A glycine followed by a cysteine, a serine and a tyrosine marks a loop of the Pseudomonas protein at issue here, immunity protein 22 of a polymorphic toxin system. That loop, a nearby strand and several acidic side chains formed the site for a 63-residue minibinder.

The target sequence, possibly one domain of the protein, was: MGSNKIVSIWTANTNWEPSTLRDVMSPEHSDDGDFLGSEFSEAFSLGFIDDDTVEADKIEPTNSLIDAIDGCSYDFDIASDMKNKNTPLTEAPIDTIVAIYDYSFSGTPKTTKIRNNLFTYRGRFEYQ

The binder started as: MNLKEVEEEYKKEYLKNKDKKAPLEIALELKEKFKDSKAGRIMFKIVIGSGKMVKRYFEMLLQ

In silico complex, binder last:
Amino acid sequence: MGSNKIVSIWTANTNWEPSTLRDVMSPEHSDDGDFLGSEFSEAFSLGFIDDDTVEADKIEPTNSLIDAIDGCSYDFDIASDMKNKNTPLTEAPIDTIVAIYDYSFSGTPKTTKIRNNLFTYRGRFEYQ
Amino acid sequence: MNLKEVEEEYKKEYLKNKDKKAPLEIALELKEKFKDSKAGRIMFKIVIGSGKMVKRYFEMLLQ
């Protein structure tokens, strides 16, 4: 029996206001209701993302991914998998987390700029 | 229902179910329960639709 419940994680150090992050994560739809993407989903070429599967927020600056995901719905499970994988501290502080549940990002691109701020893919983790 | 009443339902459901379900699951069930209410749609935007960490938001409601 294999669990395929996974979460893909990105981080950034933006110094943005929370409202700026919300704008970047907000999907646009056509007049007919067709998904047009968000700045975030376009930057990483994600395709369709179910908005109900996204948790993203500004956080207190940290170098720890375990600290960064504290407050997500499955934070204890994600932290456990991060520990099992010996997930390293980040080189520079991060102040922004993006988690997308039930989506396995390809890993490419690993880093891209959104509004002149680098977002970095950190990995996919099991959460159930 | 007004916004305060919906908020109280969010608190009640979280406290009742937080040991059994993930916060995101609870929020999505509440979204469905109150989907036909203006206050309900506003409350869900506060919890999820603004890019917030759902567990963090529920815990802040309880303070």

Nothing here was measured: the structures and effects on binding were computed, and are presumably reasonable guesses.

Initially, binder residues 22 to 25 lay against the target's Ser73 and Tyr74, while binder residues 52 to 56 followed the target's strand from Glu55 to Lys58. Each new design changed the best binder so far, the working design, and was compared with it.

The first design changed isoleucine 48 to valine, which the calculation disfavored. Isoleucine had no steady contact from this helix, whereas valine touched the target's Asp52. The binder's Glu25 also lost its hydrogen bond to the target's Tyr74, but the contacts gave no clear explanation.

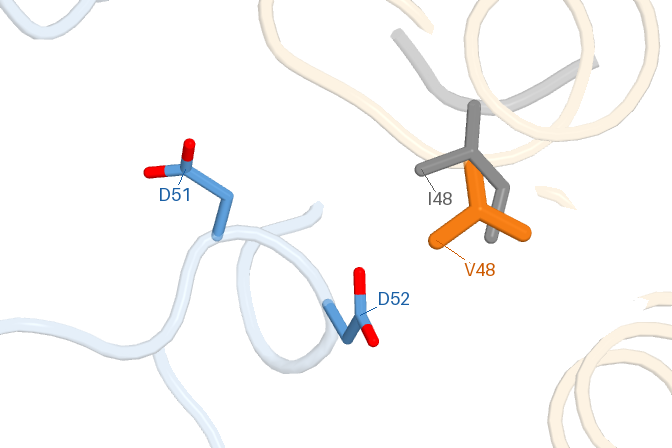
Isoleucine 48 to valine near target Asp51 and Asp52, with old side chains gray, new ones orange and target residues blue. The close-ups each come from a single predicted structure, whose polar contacts are dashed; the text goes by what most predictions agree on, which may be fewer bonds.

Changing methionine 53 to phenylalanine was expected to enhance affinity. From the binder's loop, methionine had rested against the target's Asp57, Gly71, Cys72 and Ile97. Phenylalanine kept those contacts and the backbone hydrogen bond to Asp57, and added Ala56. A rigid ring probably filled this partly nonpolar recess better than a flexible chain. This became the working design.

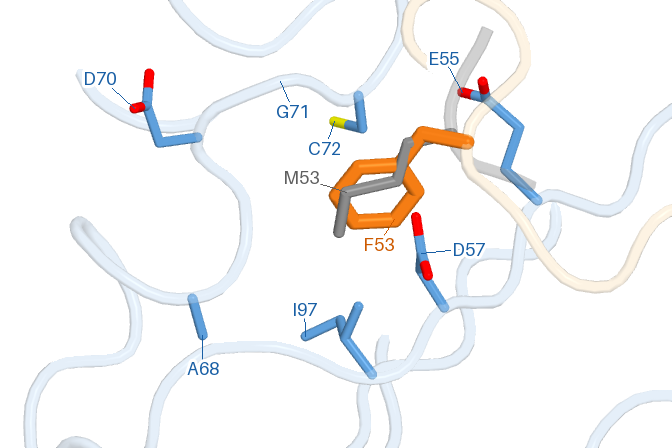
Methionine 53 to phenylalanine among target Asp57, Gly71, Cys72 and Ile97.

Next came phenylalanine 44 to lysine, lysine 45 to histidine, serine 50 to tryptophan and phenylalanine 53 to glycine, a combination strongly disfavored by the calculation. No reliable binding arrangement emerged. Glycine removed the ring from the recess, and the binder's Phe44 and Lys45 had both engaged the target's Asp52, so several causes were plausible.

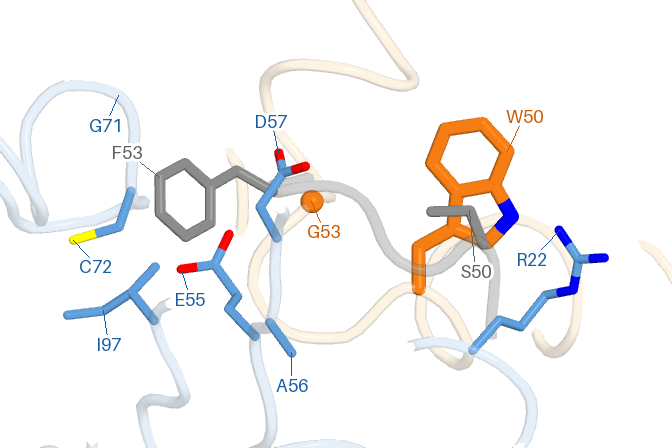
Phenylalanine 53 to glycine and serine 50 to tryptophan, overlaid on the earlier pose near target Arg22 and Ile97.

Leucine 24 to tryptophan with glycine 51 to asparagine was expected to reduce affinity sharply, and the binder's placement became uncertain. Leucine had lain against the target's Tyr101, its backbone bonded to Ser73, while glycine skimmed the target's strand. Either position may have lacked room for more bulk.

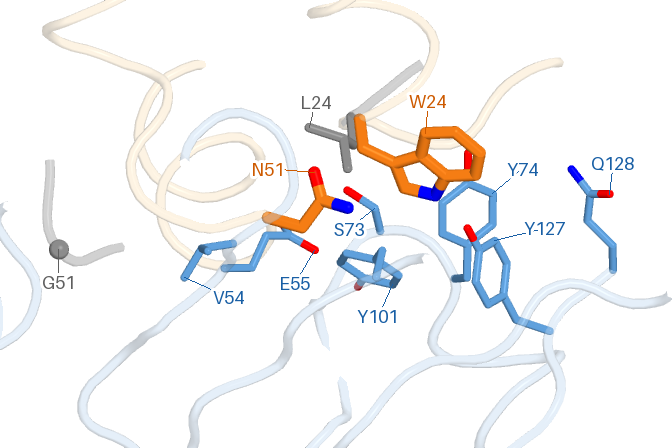
Leucine 24 to tryptophan and glycine 51 to asparagine, overlaid on the earlier pose near target Ser73 and Tyr101.

Glutamate 25 to phenylalanine with lysine 45 to leucine was also heavily disfavored. The complex could not be modelled with confidence. Glutamate had only grazed the target's Tyr74, but lysine had formed a salt bridge to the target's Asp52, which leucine could not supply.

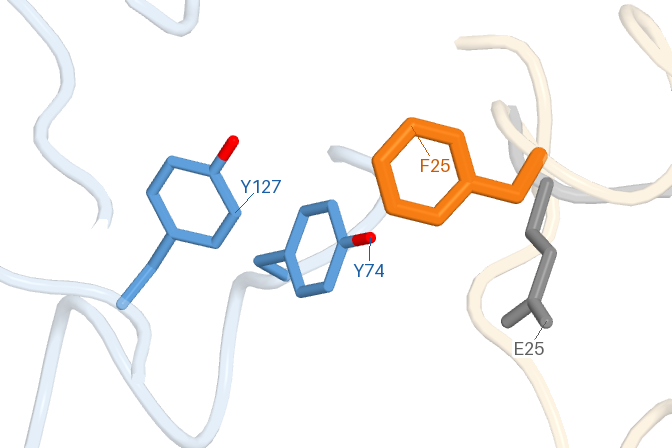
Glutamate 25 to phenylalanine beside target Tyr74 and Tyr127.

The calculation favored lysine 52 to leucine together with valine 54 to isoleucine. Leucine kept the backbone hydrogen bond to the target's Ala56 and added contact with Asp57. Isoleucine, starting the binder's fourth helix, held the target's Glu55 as valine had. The binder's Phe53 gained a backbone bond to Ala56 too, suggesting a snugger fit along the strand. Both changes entered the working design.

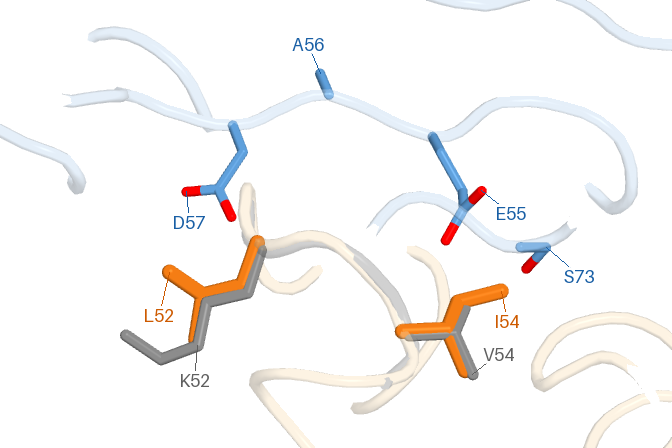
Lysine 52 to leucine and valine 54 to isoleucine along target Glu55, Ala56 and Asp57.

Proline 23 to histidine with leucine 24 to asparagine was expected to reduce affinity greatly. At the start of the binder's second helix, proline had touched the target's Ser73, and leucine its Tyr74 and Tyr101. No dependable pose remained, perhaps because polar asparagine suited those aromatic rings poorly.

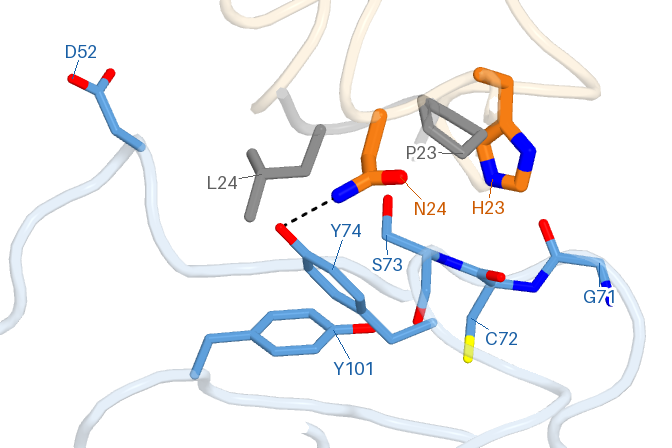
Proline 23 to histidine and leucine 24 to asparagine near target Ser73, Tyr74 and Tyr101.

Isoleucine 48 to histidine with serine 50 to arginine was strongly disfavored. Histidine kept isoleucine's contact with the target's Asp52 and hydrogen-bonded to the backbone of Asp51, Asp52 and Val54. Serine had brushed the target's Arg22, whereas arginine reached Met25, Pro27 and Asp51. These added contacts left the result unexplained, although burying polar groups can cost more than their bonds repay.

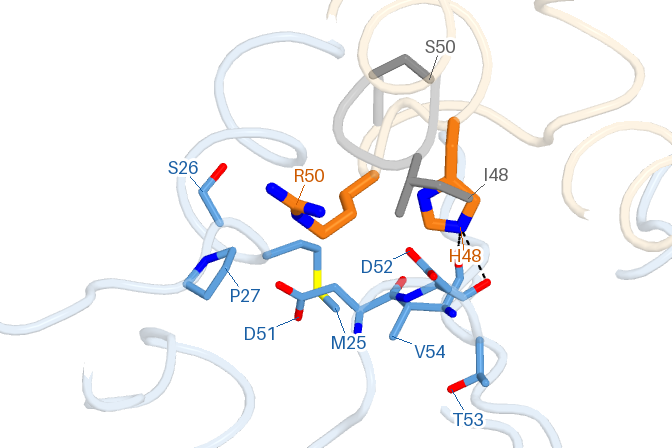
Isoleucine 48 to histidine and serine 50 to arginine near target Met25, Pro27, Asp51 and Asp52.

A large reduction in affinity was expected from alanine 22 to phenylalanine with lysine 55 to aspartate. The binder found no convincing placement. A ring may have crowded the spot where alanine met the target's Ser73 and Tyr74, or aspartate may have been repelled where lysine had lightly touched the target's Glu55.

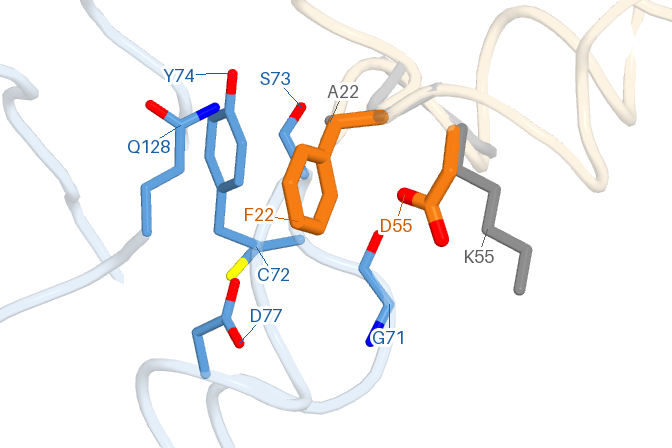
Alanine 22 to phenylalanine and lysine 55 to aspartate, overlaid on the earlier pose near target Gly71 and Tyr74.

Phenylalanine 53 to leucine, made alone, was disfavored by the calculation. Leucine preserved the backbone bonds but no longer reached the target's Ile59, Ile69 or Ile97, all of which the ring had touched in the working design. Being nonpolar was apparently insufficient without that reach.

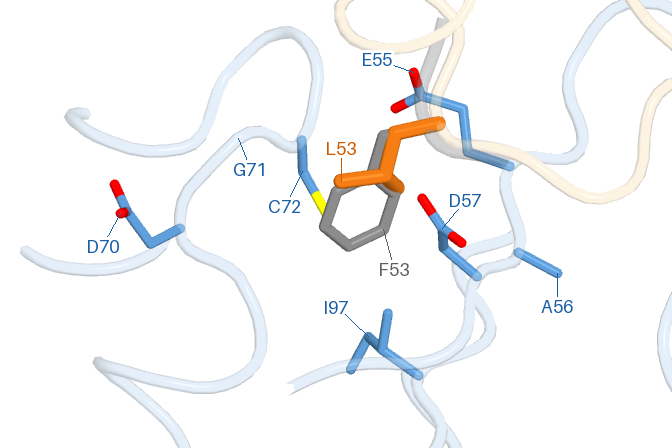
Phenylalanine 53 to leucine among target Asp57, Gly71, Cys72 and Ile97.

Alanine 22 to phenylalanine, now paired with leucine 24 to lysine, was expected to reduce affinity severely. The pose was again unresolved. Besides the possible crowding at position 22, lysine brought a charge to where leucine had met the target's two tyrosines.

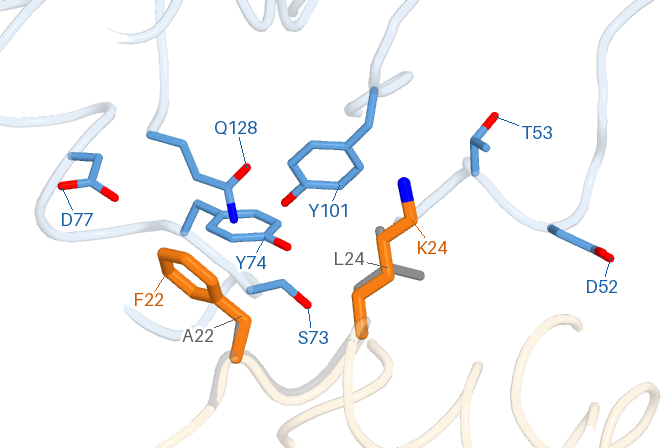
Alanine 22 to phenylalanine and leucine 24 to lysine, overlaid on the earlier pose near target Tyr74 and Tyr101.

Proline 23 to serine with leucine 52 to tyrosine left expected affinity essentially unchanged. Serine made less contact than proline with the target's Ser73. Tyrosine retained leucine's contacts with the target's Ala56 and Asp57 and added Pro18. The effects may have been small or may have cancelled, and neither change was kept.

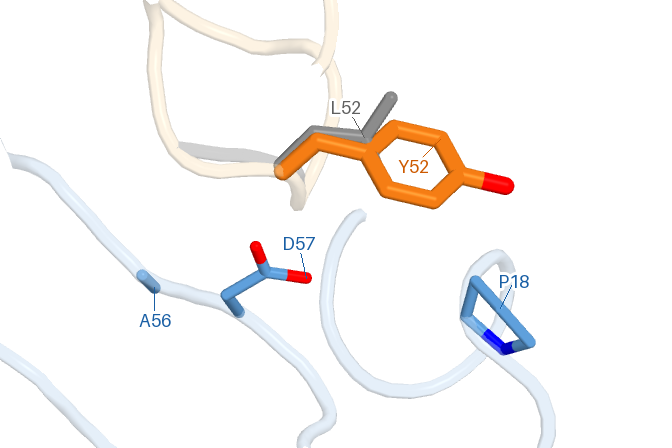
Leucine 52 to tyrosine beside target Pro18, Ala56 and Asp57.

The calculation strongly disfavored phenylalanine 53 to serine. Serine gained hydrogen bonds to the target's Asp57 and the backbone of Gly71, but gave up Cys72 and all three isoleucines. Polar bonds at the rim seemed a poor trade for filling the recess.

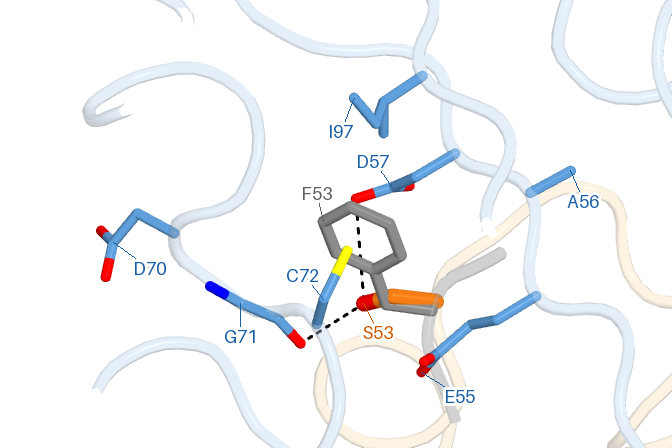
Phenylalanine 53 to serine near target Asp57, Gly71 and Ile97.

Another design combined glycine 49 to alanine, leucine 52 to valine, phenylalanine 53 to tryptophan and isoleucine 54 to leucine, and was expected to reduce affinity substantially. It had no trustworthy pose. Tryptophan may have overfilled the recess, but both its neighbors along the target's strand changed too, so the cause stayed open.

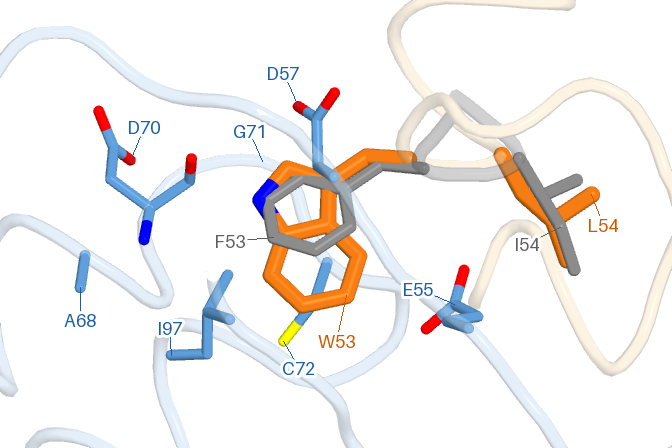
Phenylalanine 53 to tryptophan and isoleucine 54 to leucine near target Glu55, Cys72 and Ile97.

Leucine 24 to glutamate, glutamate 25 to tryptophan, phenylalanine 44 to tryptophan and isoleucine 48 to valine were together heavily disfavored. The binder could not be placed reliably. The set put a charge where leucine had met the target's tyrosines, added bulk beside it, and altered two residues resting on the target's Asp52.

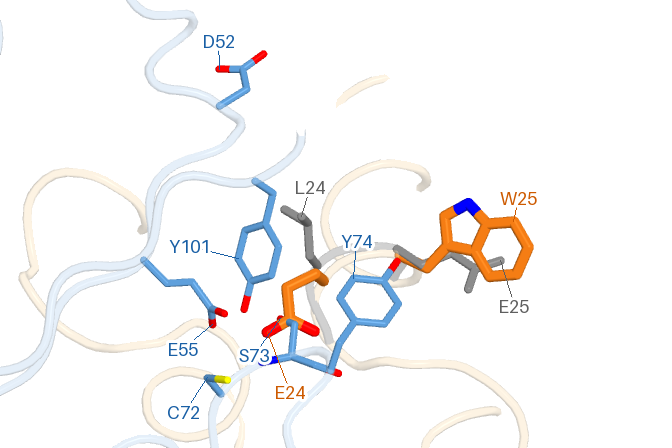
Leucine 24 to glutamate and glutamate 25 to tryptophan, overlaid on the earlier pose near target Tyr74 and Tyr101.

Arginine 56 to glutamine was expected to reduce affinity. From the fourth helix, arginine had formed a salt bridge with the target's Asp57 and a hydrogen bond to the backbone of Lys58. Shorter, neutral glutamine only brushed Asp57, so the lost charge pair was a likely cause.

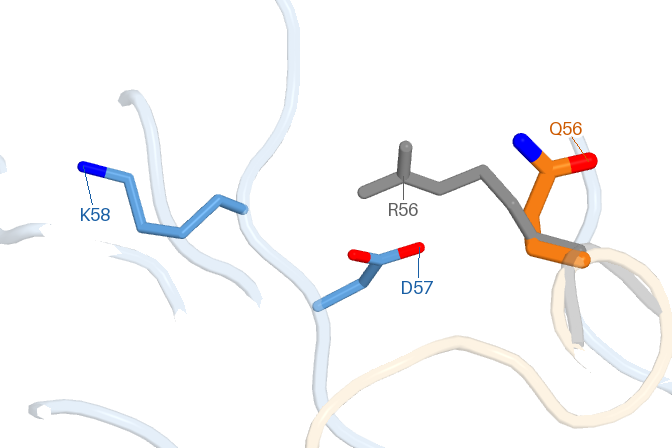
Arginine 56 to glutamine beside target Asp57 and Lys58.

Alanine 22 to glutamine, glutamate 25 to asparagine, phenylalanine 44 to tyrosine and leucine 52 to methionine were jointly favored by the calculation. Glutamine hydrogen-bonded to the backbone of the target's Tyr74, which alanine had merely touched, and asparagine bonded to the same residue where glutamate had barely engaged it. Tyrosine kept phenylalanine's contact with the target's Asp52 and added a hydrogen bond, as its hydroxyl allows. Methionine retained the backbone bond to the target's Ala56 but lost contact with Asp57. The new polar bonds plausibly helped, though no change was tested separately. All four passed into the working design.

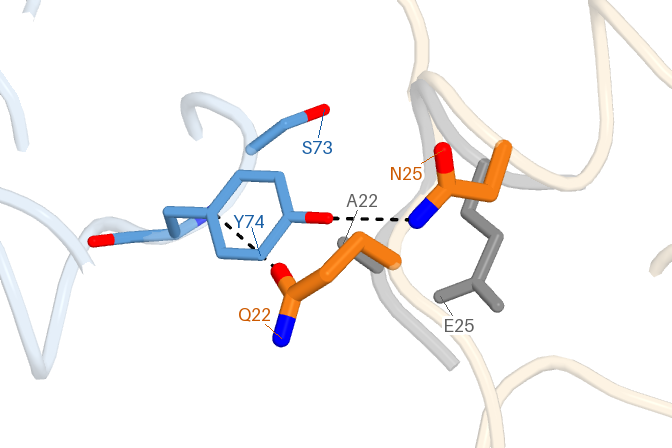
Alanine 22 to glutamine and glutamate 25 to asparagine beside target Ser73 and Tyr74.

Methionine 52 to arginine was expected to reduce affinity steeply. Arginine kept the backbone bond to the target's Ala56 and touched Asp57, though without a salt bridge. The contacts did not account for so large an effect.

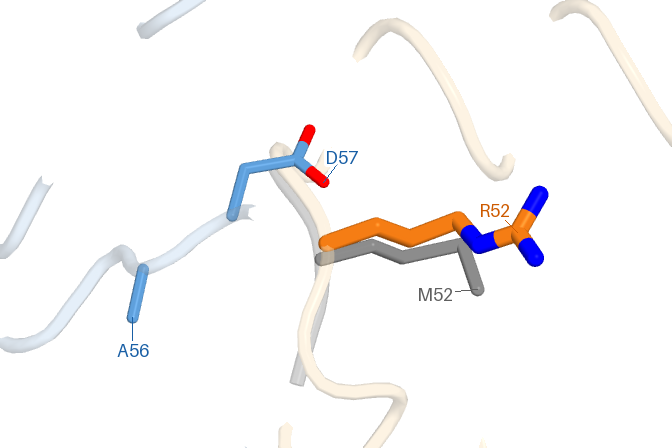
Methionine 52 to arginine beside target Ala56 and Asp57.

Glutamine 22 to isoleucine with leucine 24 to phenylalanine was strongly disfavored, and left the binding arrangement in doubt. Isoleucine could not make glutamine's side-chain hydrogen bond to the target's Tyr74, and phenylalanine may have fitted less well than leucine against the target's Tyr101.

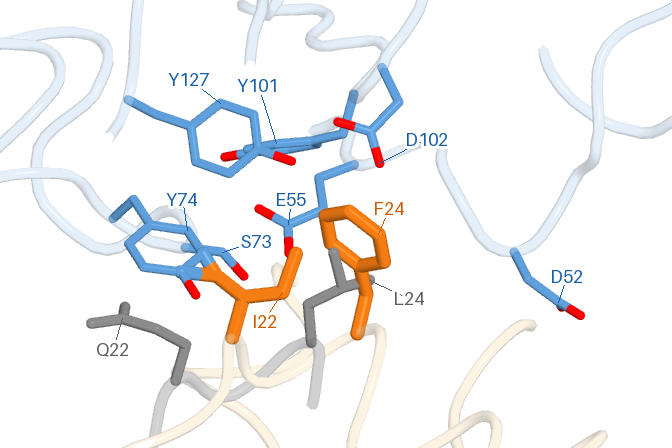
Glutamine 22 to isoleucine and leucine 24 to phenylalanine near target Tyr74 and Tyr101.

The best design overall therefore carried Gln22, Asn25, Tyr44, Met52, Phe53 and Ile54. It had a confidently modelled interface and was greatly favored over the start.

Its sequence was: MNLKEVEEEYKKEYLKNKDKKQPLNIALELKEKFKDSKAGRIMYKIVIGSGMFIKRYFEMLLQ

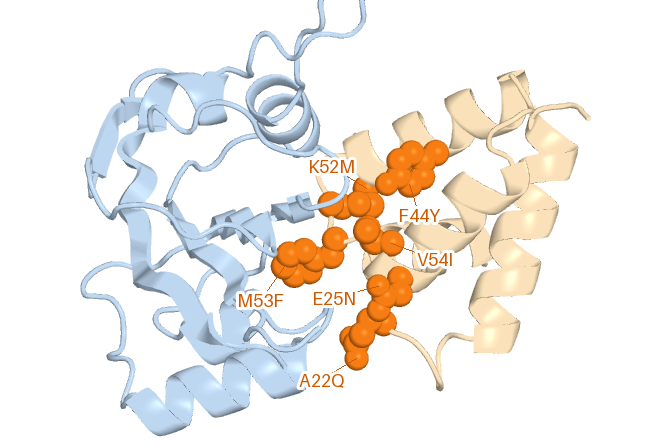
The final complex, with the target pale blue, the binder pale orange and side chains differing from the start as orange spheres.

The predictions favored, most clearly, phenylalanine at binder position 53, reaching past the target's Gly71 and Cys72 to Ile69 and Ile97. Methionine, leucine and especially serine did less well. Around it, they favored backbone bonds from binder positions 52 to 54 to the target's strand, with an uncharged residue at 52, isoleucine at 54, and arginine at 56 to pair with the target's Asp57.

On weaker evidence from combined changes, they favored glutamine at binder position 22 and asparagine at 25 to bond with the target's Tyr74, and tyrosine at 44 to bond with its Asp52. Leucine at binder position 24, against the target's Tyr101, looked worth preserving, since every design replacing it fared far worse, though always alongside other changes. The predictions advised against valine at 48, arginine at 52, removing the charge at 56, and trading the ring at 53 for extra hydrogen bonds.